Q: What chemical problem does this site pose for a binder?

A: The target, a bacterial transcriptional activator domain-containing protein from Streptomyces, offers helices and loops where greasy side chains lie among charged ones. A binder has to cover the former without stranding the latter. Every structure and binding effect here is computed rather than measured.

Q: The target sequence is MLSPAVHVDLHRVWESARQVIERVQPVPVDWACRVSDLSRELLPGWAEDWLILERERWDQMRVYALESLAQQCQEADQYLPALQAAVAAMNIDPIRETAHRIVIQVHIAEGNVASALKRYHNYRAFLSRELNVAPSSQMTQLVRNLTTTQL

The starting design, a 69-residue minibinder, is SPYLYGPDSFVEYIGNYTIVVYKKDGYWYLKLLDKNGNIIKEAKVKKPSELAKEIFEFKKRAVIEWYKQ

Backbone model:
């Protein structure tokens, strides 16, 4: 079914995701390559039954790894890498709140209130349109102080 | 670490809700559980296309339930 080269590539990406999630090292020098690898879908175009759950497992692992990498980058004050990893996670699962929150937190840490509020409002509009719900109270509270300091 | 516990199952957490998918006797079973383990939604499907659609519907329901709190 799968060629040996494809098996090696999948194993390499899976191991890279594991290392990021488990924080085997500080923010890797090769973070950009890791984001690129984790942005790729599992066997796109294949329609095999066994891939349905395997793709769910793959996407879950990718999202968790990218979110972990984004958080690690933010903790190290490496804001551009943090934003790129979080955006990659949002592209895989745009409904999941975590990556949006990380982006907002990075903008707040940079002192970029306008960008933090823009991300929040875009996410709120997306949730209202797609699911007819509002963001969690945790997310709303994150931005509340930014809007109440107008006085 | 990943929260995967077998080749024929899938688990996802959305807030304090849990989606469990597993294969048994040629069918796929899906359950949405609240924080206390109560079943909020469940389904049993046979076709792969139905499974993919149900996983998406369960994810949407979990998000809706979590955000209503």
């Amino acid at each position: 079914m799968l060629s040996p080269a494809v098996h090696v590539d999948l194993h390499r990406v899976w191991e890279s995701a594991r290392q990021v999630i488990e924080r085997v090292q500080p923010v890797p020098v090769d973070w950009a390559c890791r984001v690129s690898d984790l942005s790729r879908e599992l066997l796109p175009g294949w329609a095999e039954d066994w891939l349905i759950l395997e793709r769910e497992r793959w996407d879950q692992m990718r999202v968790y790894a990218l979110e972990s990498l984004a958080q690690q980058c933010q903790e190290a004050d490496q804001y551009l890498p943090a934003l790129q990893a979080a955006v990659a996670a949002m592209n895989i699962d745009p409904i999941r709140e975590t990556a949006h929150r990380i982006v907002i937190q990075v903008h707040i840490a940079e002192g970029n209130v306008a960008s933090a509020l823009k991300r929040y409002h875009n996410y709120r509009a997306f949730l209202s349109r797609e699911l007819n719900v509002a963001p969690s109270s945790q997310m709303t509270q994150l931005v509340r102080n930014l809007t109440t300091t107008q006085l | 670490s990943p929260y995967l516990y077998g080749p024929d199952s899938f688990v996802e957490y959305i807030g304090n809700y849990t989606i469990v998918v597993y294969k048994k006797d040629g069918y796929w079973y899906l359950k949405l559980l609240d924080k206390n383990g109560n079943i909020i939604k469940e389904a049993k499907v046979k076709k792969p296309s139905e499974l993919a659609k149900e996983i998406f519907e369960f994810k949407k329901r979990a998000v809706i339930e979590w955000y209503k709190q």

How do they meet?

A: In the model, the binder's first strand lies against target Leu53, Glu56, Arg57 and Gln60, while its helix runs from target Asp49 to Pro135. This design is the current lead until a variant beats it.

Q: Is the binder variant Phe10Ser+Leu51Met predicted to bind more tightly, and so worth synthesizing?

A: No, it is predicted to bind far worse. In the current lead, Phe10 on the first strand rests against target Leu53, Glu56, Arg57 and Gln60, and helical Leu51 against target Ile52 and Leu53. The variant has no reliable placement. Losing the ring may expose a greasy patch, though either mutation could be responsible.

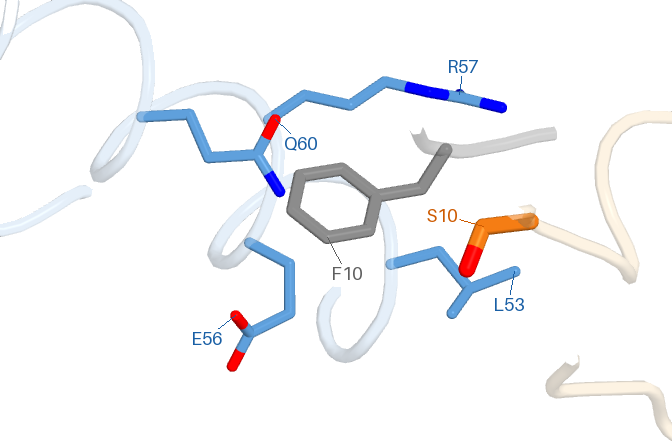
Phe10Ser beside target Leu53, Glu56, Arg57 and Gln60, with the old side chain gray, the new one orange and target residues blue, as in all close-ups. These views use one predicted model apiece and draw its polar contacts as dashes; the text follows the consensus of the predictions, so the two can differ.

Q: Compared with the current lead, does Ile55Leu improve predicted binding?

A: No, predicted binding declines. Either side chain packs against target Glu56 from the binder's helix. Binder Gly6 gains a backbone hydrogen bond to target Arg57, but binder Tyr67 loses its bond to target Glu97, so the different branching may shift the helix.

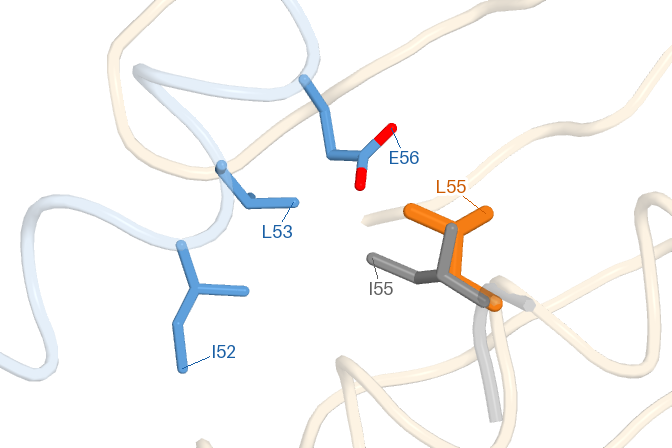
Ile55Leu with target Ile52, Leu53 and Glu56.

Q: Is Tyr3Val expected to make this a weaker binder?

A: No, modelled binding is about the same. Tyr3, in a binder loop, only grazes target Tyr64, and valine makes no lasting contact, so there seems little to lose.

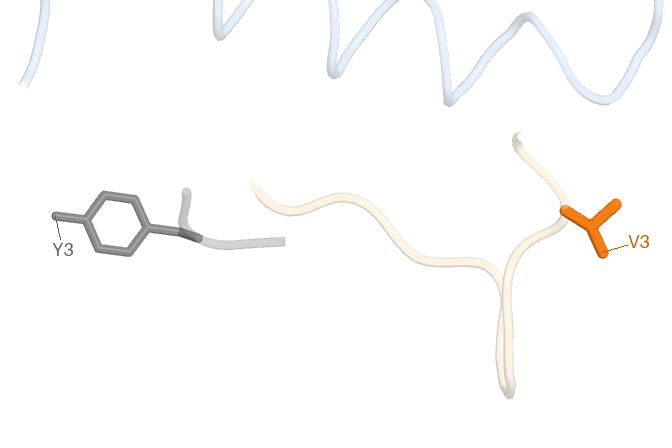
Tyr3Val, with the old binder laid onto the new pose and no target residue near enough to draw.

Q: Is Pro48Asn worth making?

A: No, it is predicted to bind worse. Pro48 in the binder's helix sits against target Asp49, and with asparagine the docking becomes uncertain. Proline's rigid ring may help shape this end of the helix.

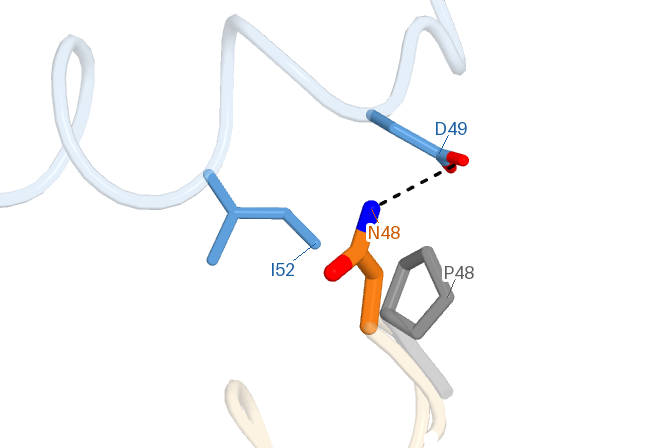
Pro48Asn with target Asp49 and Ile52.

Q: Does Tyr67Ile improve on the current lead?

A: Yes, predicted binding improves, and this becomes the current lead. Near the end of the binder's helix, tyrosine hydrogen-bonds to target Glu97 and Tyr123 and packs against Leu127, Val133 and Pro135. Isoleucine merely brushes target Leu127 and Val133 through Ser136.

Elsewhere, binder Pro2 meets target Trp14, and binder Gly6 and Tyr13 gain backbone hydrogen bonds to target Arg57 and Tyr64, respectively. The smaller side chain may let the whole binder settle better.

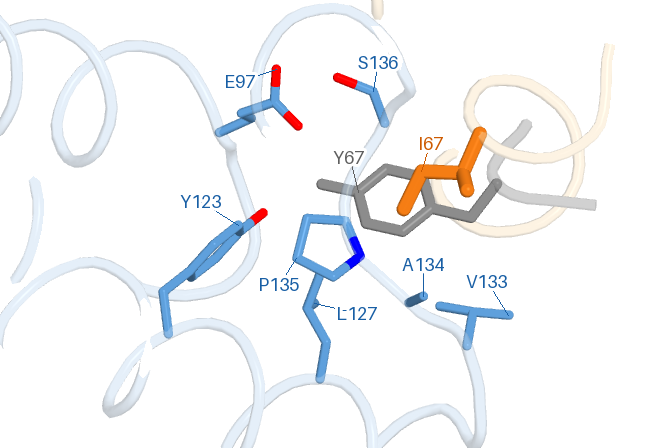
Tyr67Ile with target Glu97, Tyr123, Leu127 and Val133 through Ser136.

Q: Does Ser9Pro+Leu51Gln weaken modelled binding?

A: Yes, predicted binding is far weaker. Binder Ser9, on the first strand, has a backbone hydrogen bond to target Arg57, and binder Leu51 covers target Ile52 and Leu53. The variant finds no dependable pose. Proline could distort the strand, and glutamine is a polar partner for a greasy patch, but their effects cannot be separated.

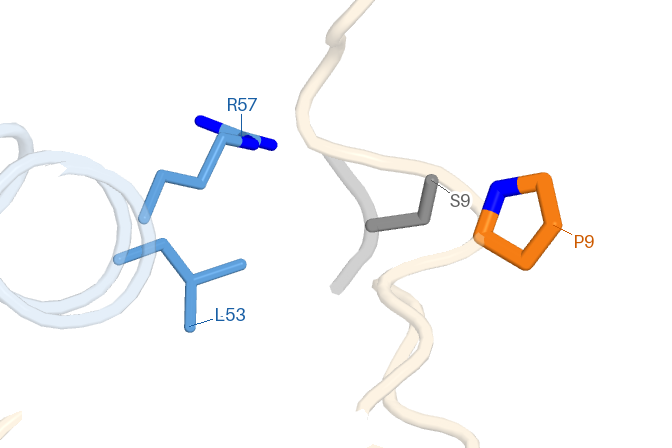
Ser9Pro near target Leu53 and Arg57, with the variant laid onto the earlier design's pose.

Q: Would Glu12Asp+Ile67Gln be worth synthesizing?

A: No, it is expected to bind worse. Glu12, on the binder's first strand, lies near the like charges of target Glu56 and Asp93, whereas aspartate hydrogen-bonds to target Gln60 and Tyr64. Gln67 replaces isoleucine's light touch with hydrogen bonds to target Glu97, Tyr123 and the Ser136 backbone. However, binder Trp66 loses its packing on target Glu97 and Ser136, which the new bonds may not repay.

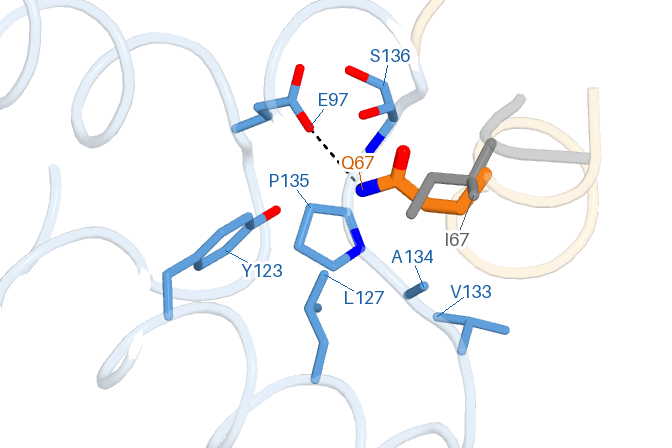
Ile67Gln with target Glu97, Tyr123, Leu127 and Val133 through Ser136.

Q: Against the current lead, is predicted binding improved by Glu12Arg+Ala52Glu?

A: Yes, computed binding improves, and both mutations join the current lead. Where binder Glu12 faces like charges, arginine forms salt bridges with target Glu56 and Asp93 and lies against Gln60. On the binder's helix, Glu52 packs against target Ile52, which alanine hardly reaches. Binder Tyr13 also moves its backbone bond from target Tyr64 to Gln60. Turning repulsion into attraction is a plausible cause, though neither mutation appears alone.

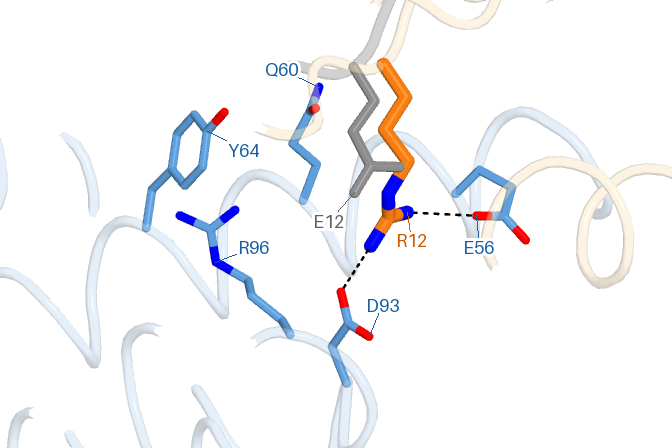
Glu12Arg with target Glu56, Gln60, Tyr64, Asp93 and Arg96.

Q: Is the Gly6Tyr+Ile67Phe variant predicted to be a weaker binder?

A: Yes, much weaker in the model. Binder loop residue 6 goes from no stable contact to a backbone bond with target Arg57, and Phe67 presses on target Leu127 and Val133, which isoleucine only skims. But binder Val11 and Tyr13 lose their backbone bonds to target Gln60, and binder Trp66 leaves target Glu97. Local gains seem to come at the expense of the overall fit.

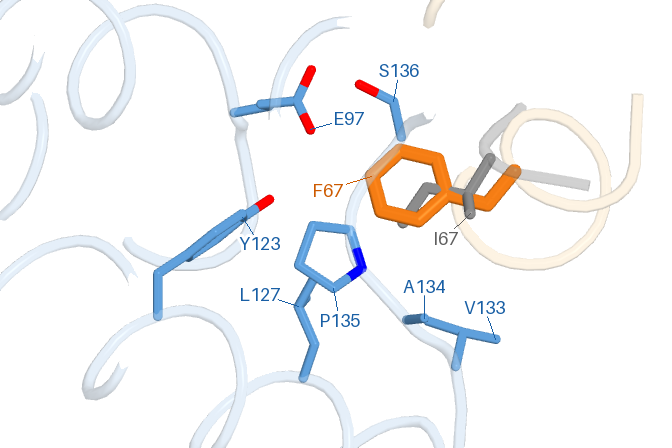
Ile67Phe with target Glu97, Tyr123, Leu127 and Val133 through Ser136.

Q: Going by predicted affinity, is Leu4Arg+Arg12Met worth making?

A: No, it is expected to bind worse. Binder loop residue 4 has no steady contact either way. Met12 keeps arginine's packing against target Gln60 but cannot form salt bridges with Glu56 and Asp93, making the lost charge the likelier cause.

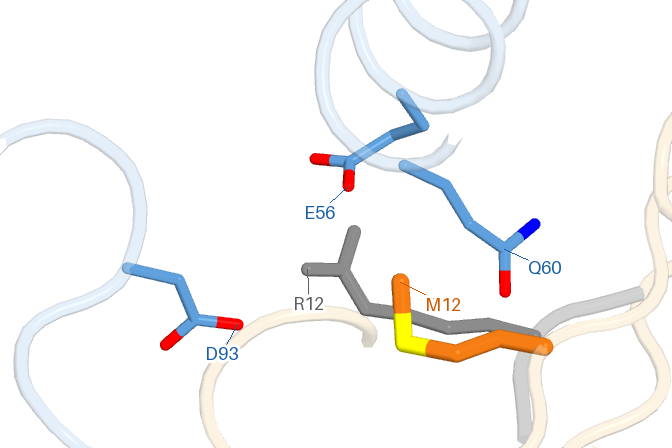
Arg12Met with target Glu56, Gln60 and Asp93.

Q: Is Phe56Leu expected to bind better than the current lead?

A: No, predicted binding is on a par, and phenylalanine stays. Neither side chain at this position in the binder's helix holds a contact with the target, which may explain the indifference.

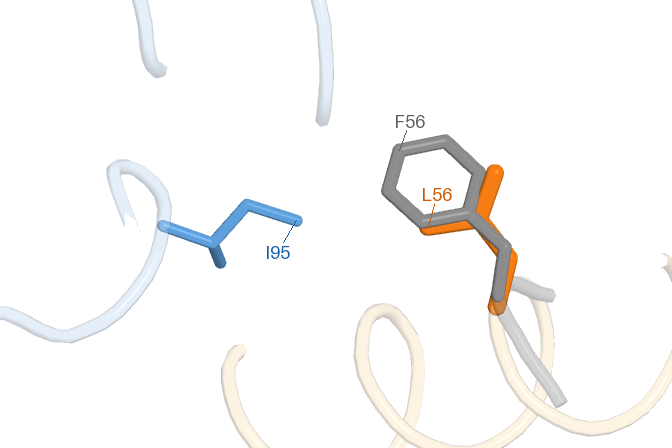
Phe56Leu with target Ile95.

Q: Does Trp66Arg+Lys68Phe weaken computed binding?

A: Yes, it is predicted to be far weaker. At the end of the binder's helix, Trp66 lies against target Glu97 and Ser136, while arginine only brushes Gln138. Phe68 packs on target Val133 more fully than lysine does, but that probably cannot replace the broad indole surface.

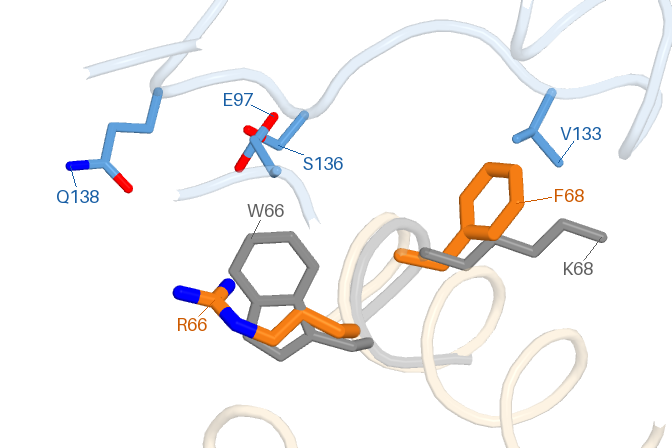
Trp66Arg+Lys68Phe with target Glu97, Val133, Ser136 and Gln138.

Q: Is Tyr3Leu+Ile67Phe a candidate for synthesis?

A: No, it is expected to bind far worse. Binder residue 3 trades target His7 for Leu10, Trp14 and Trp58, and Phe67 packs on target Glu97, Leu127, Val133 and Pro135. Once more, binder Val11 and Tyr13 lose their bonds to target Gln60, and binder Trp66 leaves target Glu97. The same losses with a different partner mutation cast suspicion on Phe67.

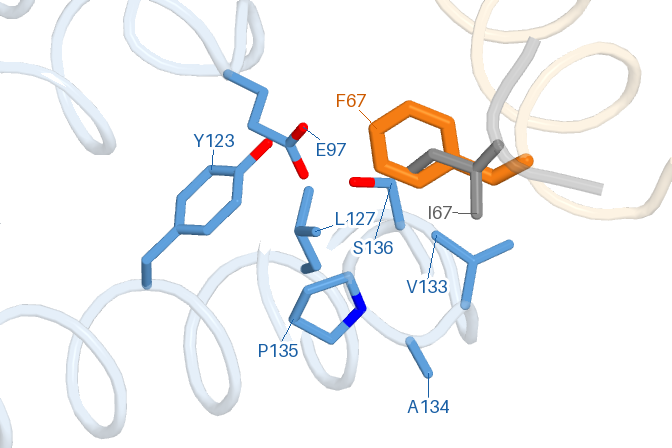
Ile67Phe with target Glu97, Tyr123, Leu127 and Val133 through Ser136.

Q: Is Tyr3Met an improvement over the current lead?

A: No, modelled binding is about level, so it is not kept. Binder Tyr3 rests on target His7, while methionine grazes target Leu10 and Glu54. As with valine, the result suggests that this loop position contributes little.

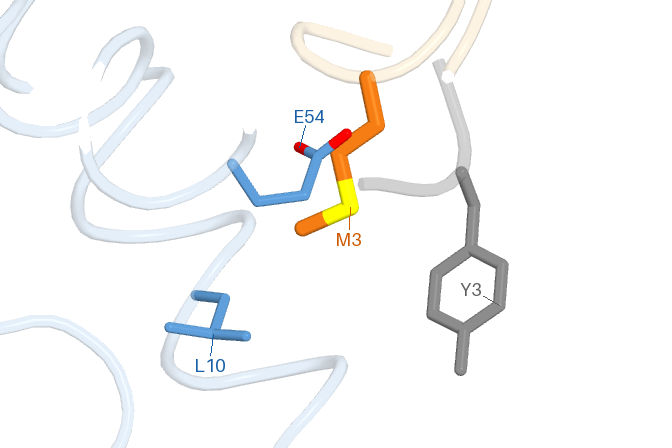
Tyr3Met near target Leu10 and Glu54, with the old binder laid onto the new pose.

Q: Is Leu4Phe+Lys59Arg expected to weaken binding?

A: No, predicted binding is stronger, and this pair enters the current lead. Binder residue 4 still has no lasting contact. On the binder's helix, Lys59 pairs with target Glu56, whereas arginine pairs with target Asp93. Its longer reach may spread positive charge better across the acidic patch, though Phe4 could contribute indirectly.

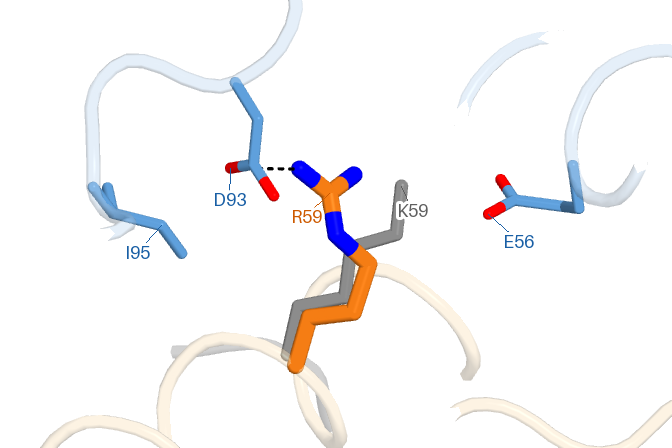
Lys59Arg with target Glu56, Asp93 and Ile95.

Q: Is Phe10Trp+Ile67Tyr worth synthesizing?

A: No, it is predicted to bind far worse. Binder Trp10 keeps phenylalanine's contacts with target Leu53 and Glu56 but not Arg57 and Gln60. Where Ile67 touches target Ser136, tyrosine hydrogen-bonds to Glu97 and Tyr123 and packs on Val133 through Pro135. Meanwhile, binder Val11, Arg12 and Trp66 lose their holds on target Gln60, Glu56 and Glu97, respectively. Either larger side chain may unseat the binder.

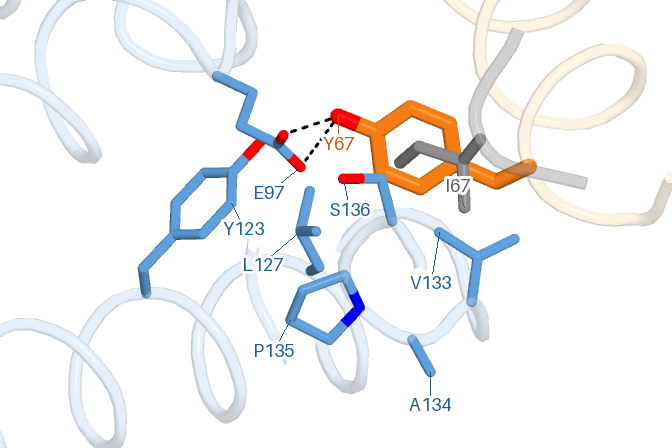
Ile67Tyr with target Glu97, Tyr123, Leu127 and Val133 through Ser136.

Q: Relative to the current lead, is Asp8Asn+Lys68Val predicted to bind better?

A: No, computed binding declines. Asp8, in a binder loop, lightly touches target Leu53 and Arg57, and binder Lys68 skims target Val133. Neither replacement keeps a steady contact. Such faint contacts do not readily explain the drop, though aspartate's charge near target Arg57 may matter.

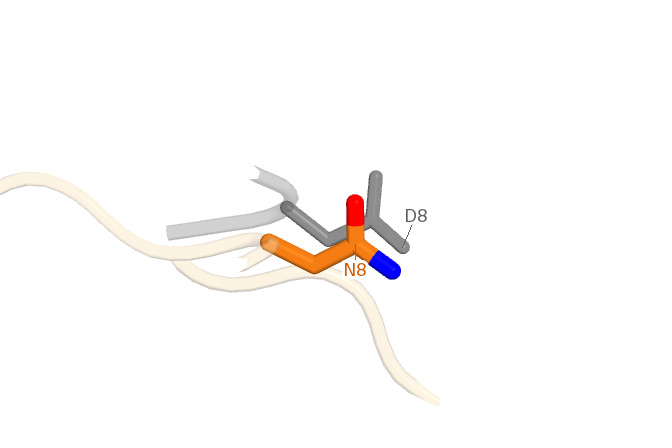
Asp8Asn, with no target residue near enough to draw.

Q: Is Arg12Leu+Trp66Ala expected to be a weaker binder?

A: Yes, far weaker by prediction. Binder Leu12 still touches target Gln60 but gives up the salt bridges to Glu56 and Asp93. Binder Ala66 no longer reaches target Glu97 or Ser136, and binder Pro7 loses a backbone bond to target Arg57. Strand and helix probably each lose an anchor.

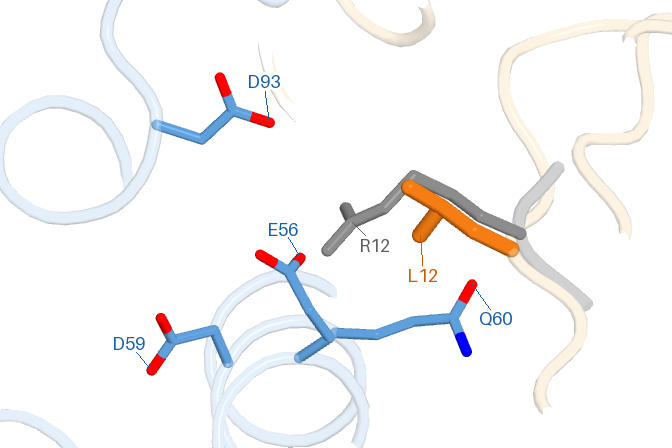
Arg12Leu with target Glu56, Asp59, Gln60 and Asp93.

Q: Would Leu33Phe+Arg59Lys be worth making?

A: No, it is expected to bind worse. Residue 33, on the binder's third strand, has no stable target contact either way. Lys59 moves the salt bridge from target Asp93 back to Glu56. That fits a preference for arginine, although Phe33 could also disturb the fold.

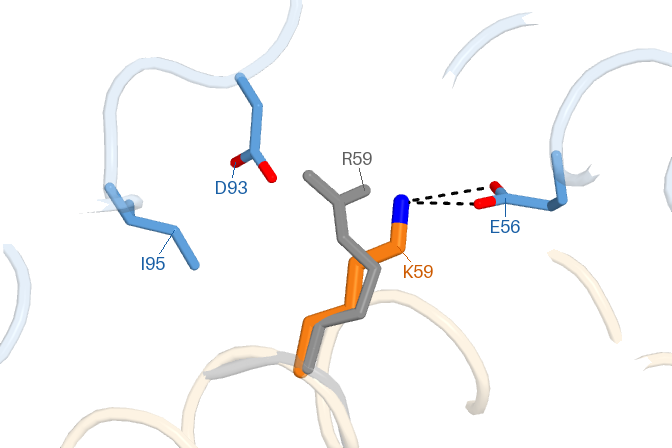
Arg59Lys with target Glu56, Asp93 and Ile95.

Q: Which design is best overall?

A: The one carrying Leu4Phe+Glu12Arg+Ala52Glu+Lys59Arg+Tyr67Ile. It is predicted to bind far better than the starting design, with a confidently modelled interface.

Its sequence is SPYFYGPDSFVRYIGNYTIVVYKKDGYWYLKLLDKNGNIIKEAKVKKPSELEKEIFEFRKRAVIEWIKQ

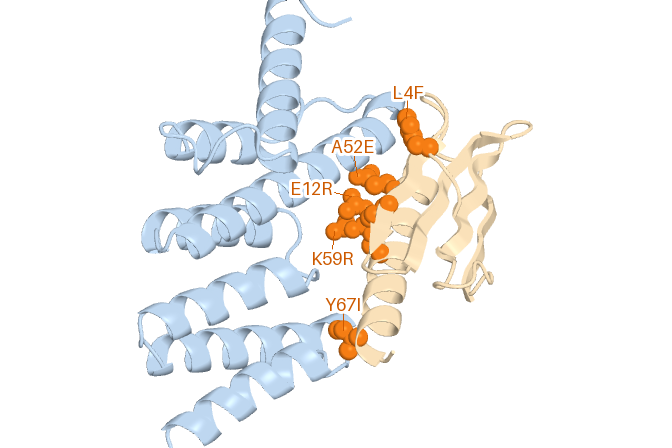
The final complex, with the target pale blue, the binder pale orange and side chains that differ from the start as orange spheres.

Q: What does this target want from a binder?

A: The predictions favor positive charge facing target Glu56 and Asp93, best supplied here by arginines at binder positions 12 and 59. They also favor a loop and strand whose backbone hydrogen-bonds to target Arg57 and Gln60.

Around those polar contacts, they favor hydrophobic cover: binder Phe10 and Trp28 on target Leu53, Leu51 on target Ile52, and Pro48 and Ile55 against target Asp49 and Glu56. Further along, binder Val63 and Ile64 cover target Ile95, Leu131 and Val133, though neither is varied here. The helix end does best with broad Trp66 against target Glu97 and Ser136, beside a compact, nonpolar Ile67. Binder positions 3 and 56 look tolerant.

The predictions argue against an aromatic ring at binder position 67, leucine at 55 and asparagine at 48. On the evidence of paired mutations only, they also disfavor an acidic or neutral residue at 12 and replacing Phe10, Leu51 or Trp66. Above all, they disfavor extra contacts at one side chain that cost the binder its fit elsewhere.